Side-chain replacements in a nanobody against a UPF0102 protein

The target was the UPF0102 protein SAMN05216323_106718 from Bacteroidota: MDARFELGKVGEAKALEFLVANHFEILETNWLHGHKELDIVARKDGLIHVVEVKTRASAYHEEPKEAVNRRKQKNIVEAADAFIVKHKLLEEVQFDIVSIVIEPVTGKMELEYIPDAFYPGL

The starting nanobody, numbered sequentially along its chain, was: QVQLQESGGGLVQAGGSLRLSCAASEHIDDSYTLGWFRQAPGKEREFVAAILLIVDATYYADSVKGRFTISRDNAKRTQYLQMSSLKPEDTAVYYCAAGARVSFPSRPESYDYWGQGTQVTVSS

Predicted complex (target, then binder):
């Protein structure tokens, strides 16, 4: 099994654990719409949170903006619009990033939650 | 193809306890959501509880919070609903359900597999 595939699964589980611990209601995971994917969709405090999960197996961090390029952001926004329409949701949507760095020797994880990390384009 | 079978229903006095079990015909991996629903005569099927196996996150209907506990024993392919402080309004047929992914855990249409149901009757 691909090490990055296993790392991604661990990162998603950690992100879900964080969101649940912070009182988010998990609505959807790994939702596919065409070629576009939403990692996690959750609800909290009258908002729909579309959460992108980025996992790294090193001590090096990328800036949150660099971790989700503009093409990826556009795809996420388009998928979120489709999700909102499909489920007839009325809440405002916020796009967040959860960044996870895993120390390869110890397995220790550091999580950063970046709320409101990017906006839909005009 | 997953088949689910409930057991543990029956007659109990108000204030009593029951534990419902739901056996699966094969292993259910951690991508699944497990749920319990109930249906009283003349009513629509309503959400009771769910567990997201990937993180062991649990959700409960407001009417059962603090009284019911959903759990899973993966080694025996069984999920449970522990019911305590039972009330006559808990009387219903209880159904266990499994969905292959997390998708709106309180909605019955989000679940792919269903048991046949077990009757719970709470007498006053």
């Amino acid at each position: 099994m691909d090490a990055r595939f296993e790392l991604g699964k661990v990162g998603e589980a950690k992100a879900l654990e964080f969101l649940v611990a912070n009182h988010f209601e998990i609505l959807e995971t790994n939702w596919l719409h065409g070629h576009k994917e939403l990692d996690i969709v959750a609800r909290k405090d009258g908002l729909i949170h579309v959460v992108e999960v980025k996992t790294r197996a090193s001590a090096y961090h990328e800036e949150p903006k660099e971790a989700v390029n503009r093409r990826k952001q556009k795809n996420i926004v388009e998928a979120a619009d489709a999700f909102i329409v499909k489920h007839k949701l009325l809440e405002e949507v916020q796009f967040d990033i959860v960044s996870i760095v895993i120390e390869p020797v110890t397995g220790k994880m550091e999580l950063e939650y970046i709320p409101d990390a990017f906006y839909p384009g005009l | 193809q997953v088949q689910l079978q409930e057991s543990g229903g029956g007659l109990v006095q108000a204030g009593g306890s029951l534990r419902l079990s739901c056996a699966a015909s094969e292993h259910i991996d951690d991508s699944y959501t497990l749920g319990w629903f109930r249906q009283a005569p003349g009513k629509e099927r309503e959400f009771v509880a769910a567990i997201l196996l990937i993180v062991d996150a649990t959700y409960y209907a407001d009417s059962v919070k603090g009284r019911f506990t959903i759990s899973r024993d993966n080694a025996k392919r069984t999920q449970y609903l522990q019911m305590s402080s039972l009330k006559p309004e808990d009387t219903a047929v209880y159904y266990c359900a499994a969905g292959a992914r997390v998708s709106f855990p309180s909605r019955p249409e989000s679940y792919d597999y269903w048991g046949q149901g077990t009757q719970v009757t709470v007498s006053s």

All structures and effects described here came from comparing computed models, and none was measured.

In the first round, provided R101S was present, the nanobody's predicted hold on the target stayed about the same. Arg101, in the binder's CDR3 loop, had formed a salt bridge with Glu28 on a target strand, whereas serine made no lasting contact. The bridge evidently added little on balance, perhaps because attraction between charges is offset by the cost of shedding water and immobilizing a long side chain. The starting design remained the incumbent, the best so far.

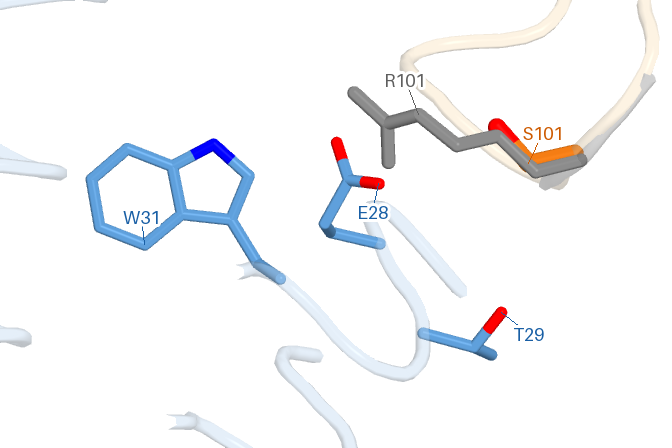
R101S near target Glu28, Thr29 and Trp31, with the old side chain in gray, the new one in orange and target residues in blue. Each close-up shows one of several predicted models, with close polar atoms joined by dashes; only those that persist from model to model count as bonds in the text.

R107F, also in CDR3, amounted to a large loss for predicted binding. Arginine had hydrogen-bonded to His87 on a target helix, and with phenylalanine the nanobody could no longer be placed with confidence. A rigid, nonpolar ring was probably a poor substitute for a flexible, charged chain at this site. Arg107 stayed.

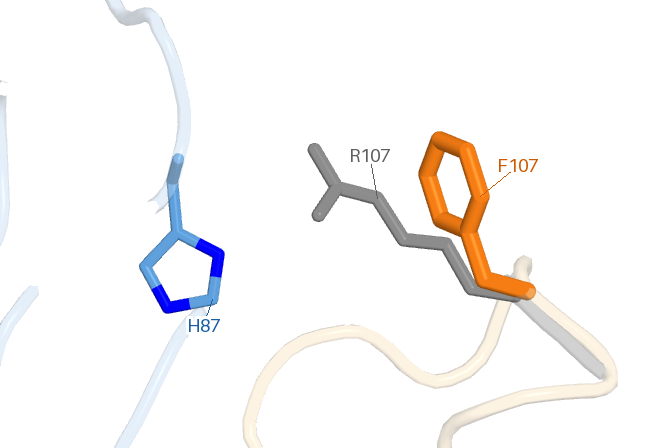
R107F beside target His87, with the variant laid onto the earlier design's pose.

Following F104L, modelled binding was sharply reduced. The binder's Phe104, in CDR3, had made a backbone-to-backbone hydrogen bond with target Leu27 while its ring lay against Leu27, Phe83 and His87, between strand and helix. The leucine variant gave no dependable complex and was dropped. Since leucine is also hydrophobic, the site seemed to discriminate by shape.

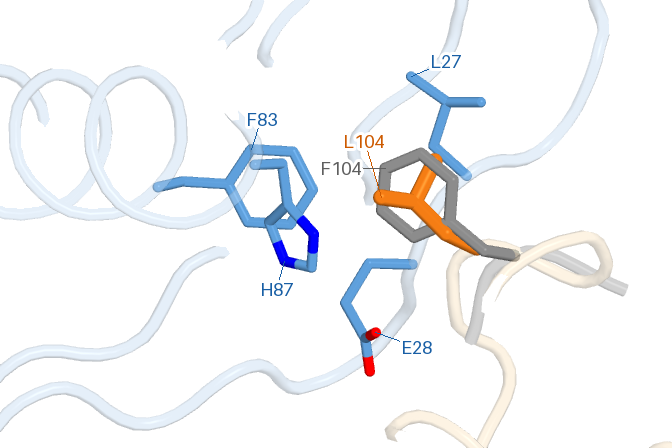
F104L among target Leu27, Glu28, Phe83 and His87.

V102Q appeared highly detrimental to predicted binding. Val102 of CDR3 had paired its backbone with that of target Thr29 and rested its side chain against the same residue. With glutamine, the binding arrangement became uncertain. Valine is compact and favors an extended backbone, and a longer, polar chain may have suited this close approach to a strand less well. The incumbent was unchanged.

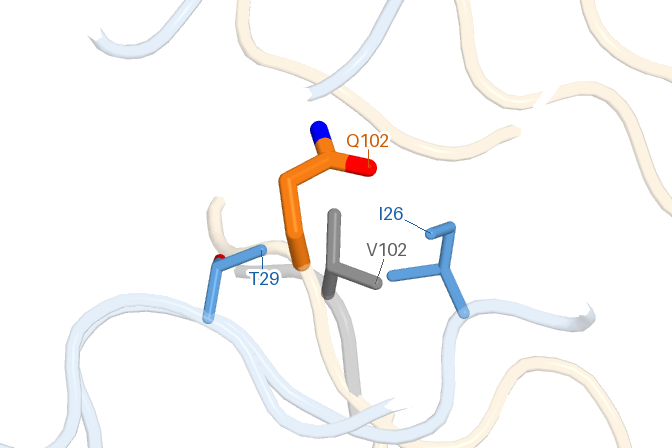
V102Q near target Ile26 and Thr29.

With A57Y present, the binder's grip was predicted to loosen. The methyl group of Ala57, in CDR2, had touched Val20 on a target helix. No reliable placement emerged for the tyrosine variant, but a plausible reading was that a gap suited to a methyl group had little room for a phenol ring. Alanine was retained.

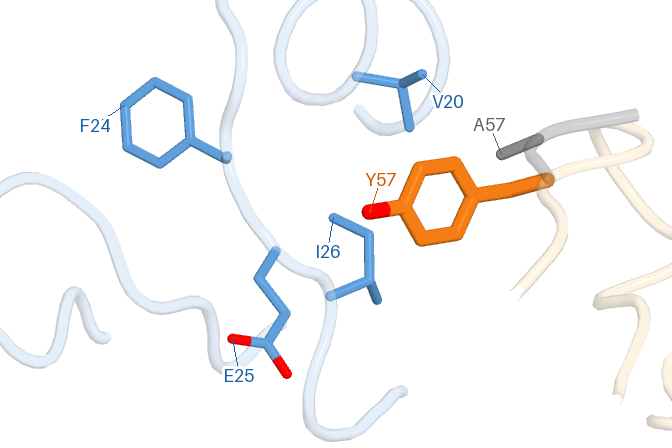
A57Y near target Val20, Phe24, Glu25 and Ile26.

V102P registered as a loss for computed binding and was set aside. The position of the nanobody became doubtful, so the fate of valine's contacts with target Thr29 could not be read. Proline is small and nonpolar too, but its ring restricts the backbone and presents a different surface, either of which could have mattered.

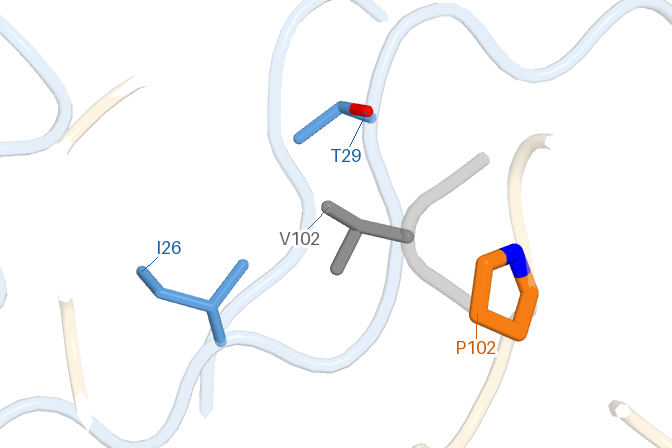
V102P beside target Ile26 and Thr29.

After V55P, predicted binding fell steeply. Val55 of CDR2 had nestled against Leu16 and Glu17 on the target helix, and the proline variant had no convincing fit to the target. Closing the side chain onto the backbone may have bent CDR2 away from that helix, putting neighboring contacts at risk as well. Val55 was kept.

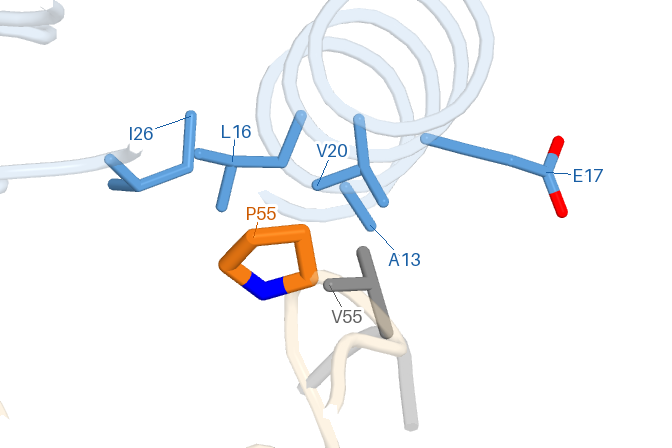
V55P near target Ala13, Leu16, Glu17, Val20 and Ile26, with the variant superposed on the earlier design's pose.

S103A appeared unfavorable to modelled binding. Ser103 of CDR3 had hydrogen-bonded to target Glu28, and the alanine variant, which lacked only the hydroxyl, could not be positioned reliably. This suggested that the short hydrogen bond mattered more than the salt bridge from binder Arg101 to the same glutamate. Serine stayed.

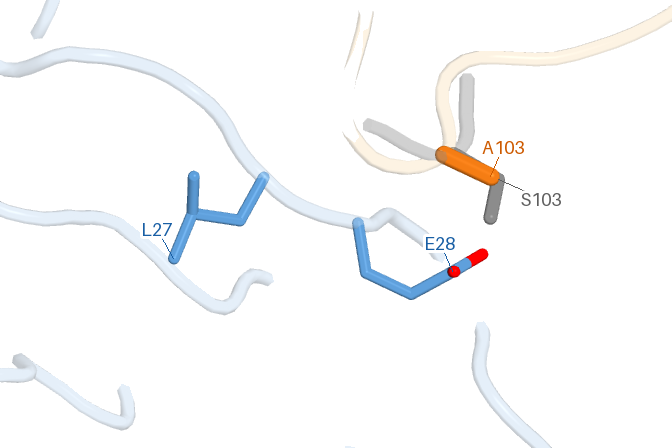
S103A beside target Leu27 and Glu28.

When F104W was present, the predicted hold slackened. Tryptophan preserved the aromatic character with which phenylalanine had met target Leu27, Phe83 and His87, yet it left the complex poorly defined. The double ring may have been too broad for the space, although it cost less than leucine had. The incumbent stood.

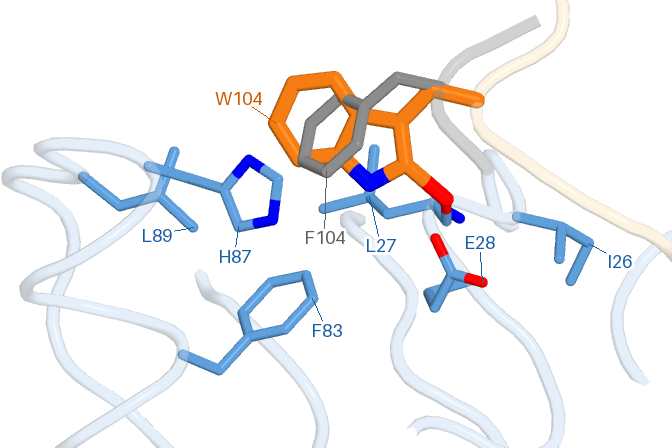
F104W among target Ile26, Leu27, Glu28, Phe83, His87 and Leu89.

S103Y counted as a heavy loss for predicted binding. No trustworthy complex remained to show a successor to serine's hydrogen bond with target Glu28. Tyrosine has a hydroxyl, but carries it much farther from the backbone on a bulky ring. Taken with the alanine result, this implied a need for both a hydrogen-bonding group and a short reach, and the replacement was discarded.

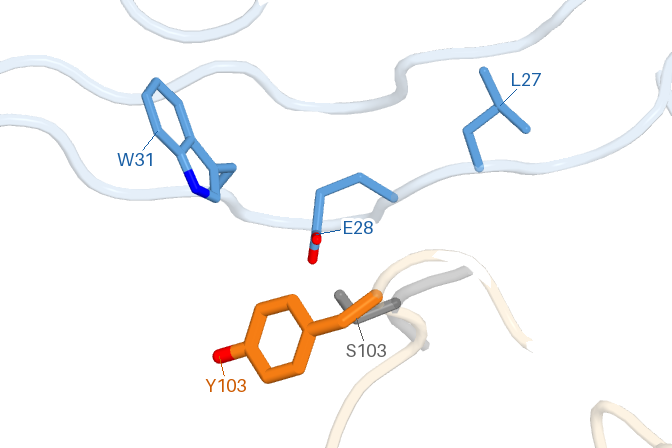
S103Y near target Leu27, Glu28 and Trp31.

Following V102S, computed binding was weaker. Where valine had lain against target Thr29, serine offered less nonpolar surface, and the nanobody's placement was again unsure. Since glutamine had also fared poorly, length alone was unlikely to be the issue, and valine's branched hydrocarbon shape seemed to count. Val102 remained.

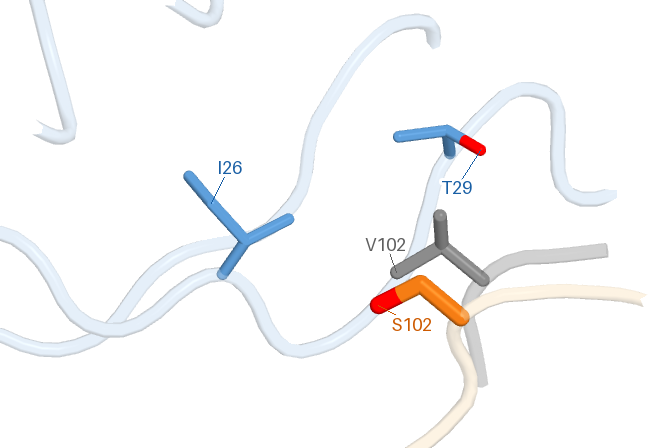
V102S beside target Ile26 and Thr29.

S106R appeared beneficial to predicted binding. Ser106 of CDR3 had made no persistent contact with the target, whereas arginine formed a salt bridge with Glu25, farther along the strand that the loop already held. Its length and positive charge probably added an anchor without sacrificing an existing one. The S106R design became the incumbent.

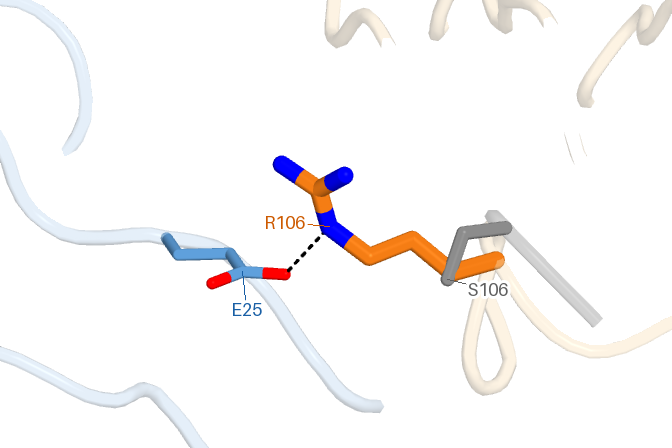
S106R with target Glu25.

Once Y59F was introduced into this incumbent, the hold was predicted to loosen greatly. Tyr59 of CDR2 had leaned on target Glu25 and hydrogen-bonded to the backbone of Ile26. Phenylalanine kept the ring and removed only the hydroxyl, yet no well-supported complex was obtained. That hydrogen bond therefore seemed important for fixing CDR2 against the strand, and tyrosine was retained.

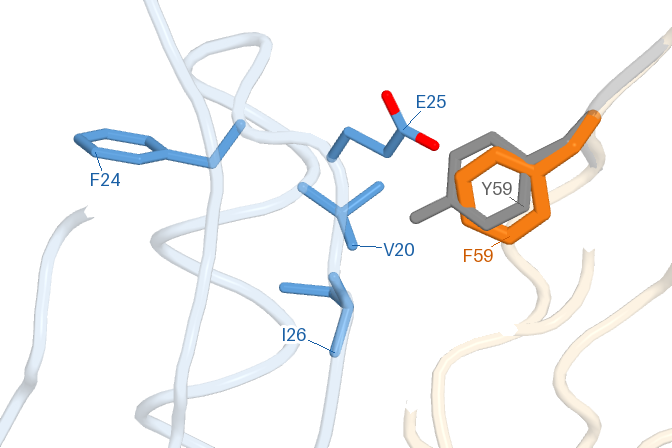
Y59F near target Val20, Phe24, Glu25 and Ile26, with the variant overlaid on the earlier design's pose.

F104V was a severe setback for modelled binding. Phenylalanine had still been bonded to the backbone of target Leu27 and in contact with Leu27, Phe83 and His87, whereas the valine variant could not be located with any assurance. A short side chain that forks next to the backbone probably could not reach across this site. The incumbent was unchanged.

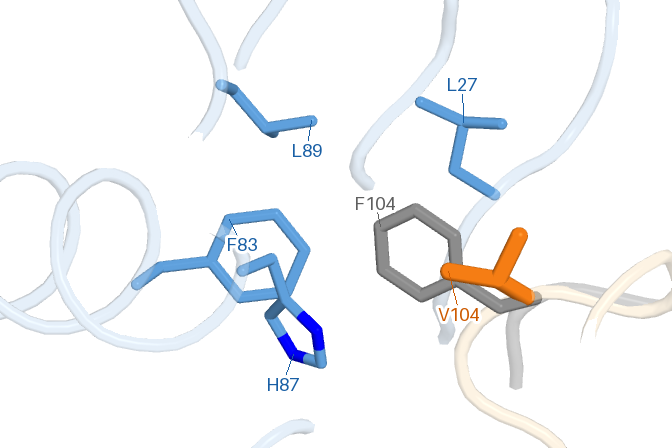
F104V near target Leu27, Phe83, His87 and Leu89, with the variant placed on the earlier design's pose.

Following R101G, predicted binding was enhanced. The salt bridge to target Glu28 disappeared and glycine made no stable contact in its place, so the contacts did not explain the gain. Serine had given up the same bridge without benefit, though in the starting design. Glycine's unusual backbone freedom may have let CDR3 settle more comfortably. R101G/S106R became the incumbent.

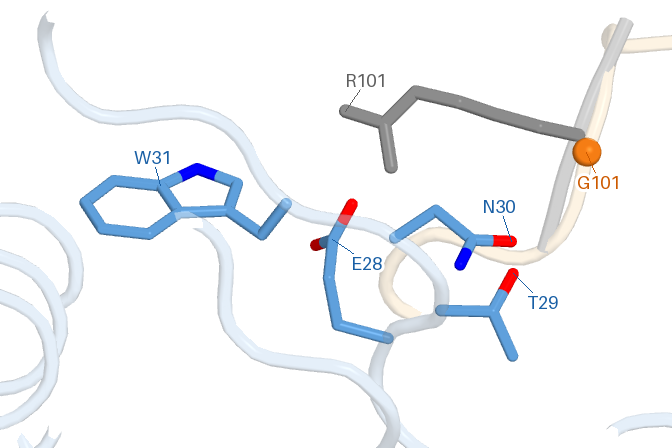
R101G near target Glu28, Thr29, Asn30 and Trp31.

R107K appeared inconsequential for computed binding. Arginine's hydrogen bond to target His87 gave way to a mere graze from lysine, so that bond was seemingly dispensable. Set beside the phenylalanine result, this suggested that a long, flexible, positive side chain mattered more than the particular contact. The incumbent kept Arg107.

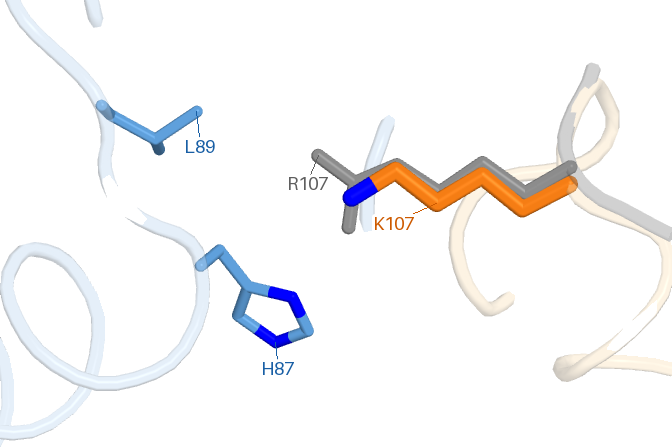
R107K beside target His87 and Leu89.

Provided F104M was present, the predicted hold tightened greatly. In the incumbent, Phe104 had touched target Leu27, Phe83, His87 and Leu89. Methionine kept the backbone hydrogen bond to Leu27 and the packing against Leu27 and His87, but gave up Phe83 and Leu89. Elsewhere, binder Val55 gained contact with target Val20, binder Pro105 came to rest on Leu27, and binder Arg107 exchanged its earlier hydrogen bond to His87 for packing against that residue.

Methionine thus did better while touching less. Its unbranched, flexible chain may have fitted where the forks of leucine and valine and the bulk of tryptophan had not, allowing both loops to seat more closely than phenylalanine had permitted. R101G/F104M/S106R became the incumbent.

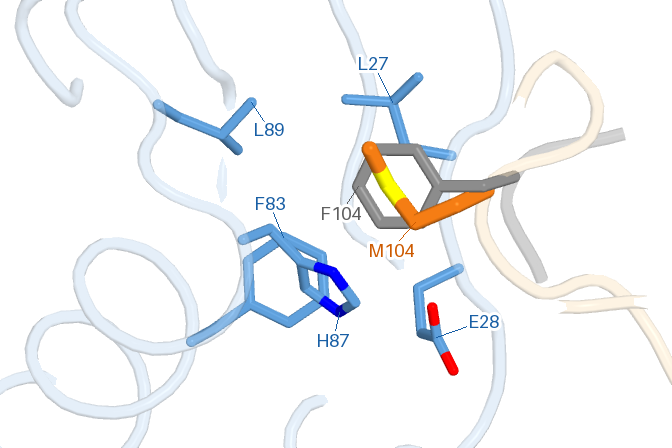
F104M among target Leu27, Glu28, Phe83, His87 and Leu89.

V102P, tried again on this incumbent, was a loss for predicted binding. Valine had by then been touching target Ile26 as well as Thr29. Proline preserved the packing on Thr29 and the backbone hydrogen bond to it, presumably through its carbonyl, since it has no amide hydrogen to donate. It lost Ile26, however, which again suggested that valine's shape mattered beyond the backbone pairing. The replacement was not kept.

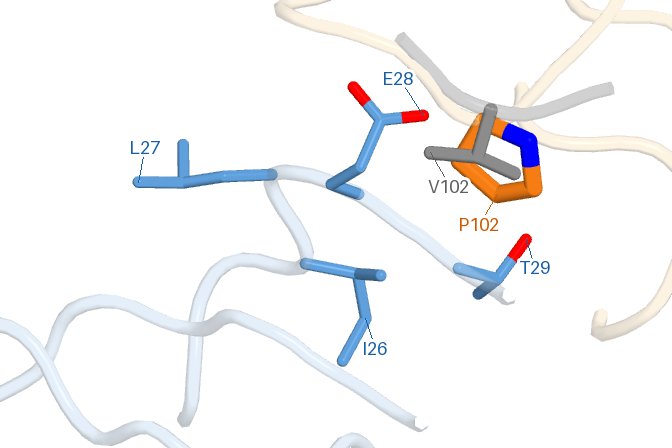
V102P near target Ile26, Leu27, Glu28 and Thr29.

The best design overall was R101G/F104M/S106R, which had a confidently modelled interface and was predicted to bind far better than the starting nanobody: QVQLQESGGGLVQAGGSLRLSCAASEHIDDSYTLGWFRQAPGKEREFVAAILLIVDATYYADSVKGRFTISRDNAKRTQYLQMSSLKPEDTAVYYCAAGAGVSMPRRPESYDYWGQGTQVTVSS

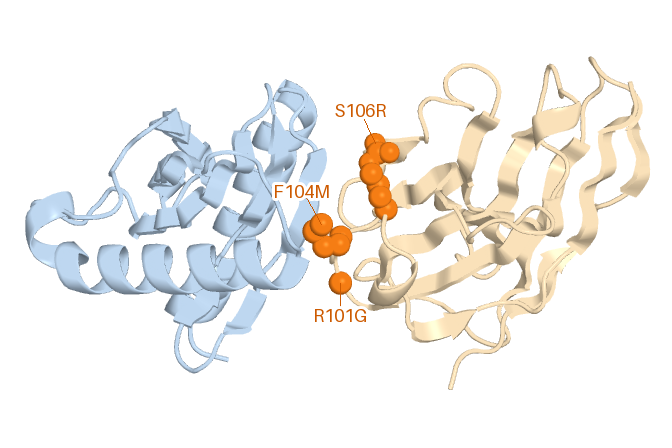
The whole final complex, with the target in pale blue, the binder in pale orange and side chains that differ from the start as orange spheres.

The predictions favored a binder built around the target strand from Glu25 to Thr29. In CDR3, positions 102 and 104 paired with the backbone of Thr29 and Leu27. Position 102 did best with compact, branched valine, and position 104 with pliable, nonpolar methionine, with Pro105 also resting on Leu27. Position 103 called for a short hydroxyl side chain toward target Glu28, and position 106 for arginine toward Glu25. Position 107, by target His87, accepted arginine or lysine, and the arginine of the final model hydrogen-bonded to that residue's backbone. Position 101 did best as glycine, with no need for a salt bridge.

In CDR2, the models favored keeping the Tyr59 hydroxyl on the backbone of target Ile26, and the small nonpolar Val55 and Ala57 against the helix bearing Leu16, Glu17 and Val20. Binder Leu52 and Ile54 touched target Ile26 and Leu16, respectively, but were never varied. The predictions argued against proline at binder positions 55 and 102, polar side chains at 102, aromatic rings at 57, 103 and 107, leucine, valine or tryptophan at 104, and removal of the hydroxyl at 59 or 103.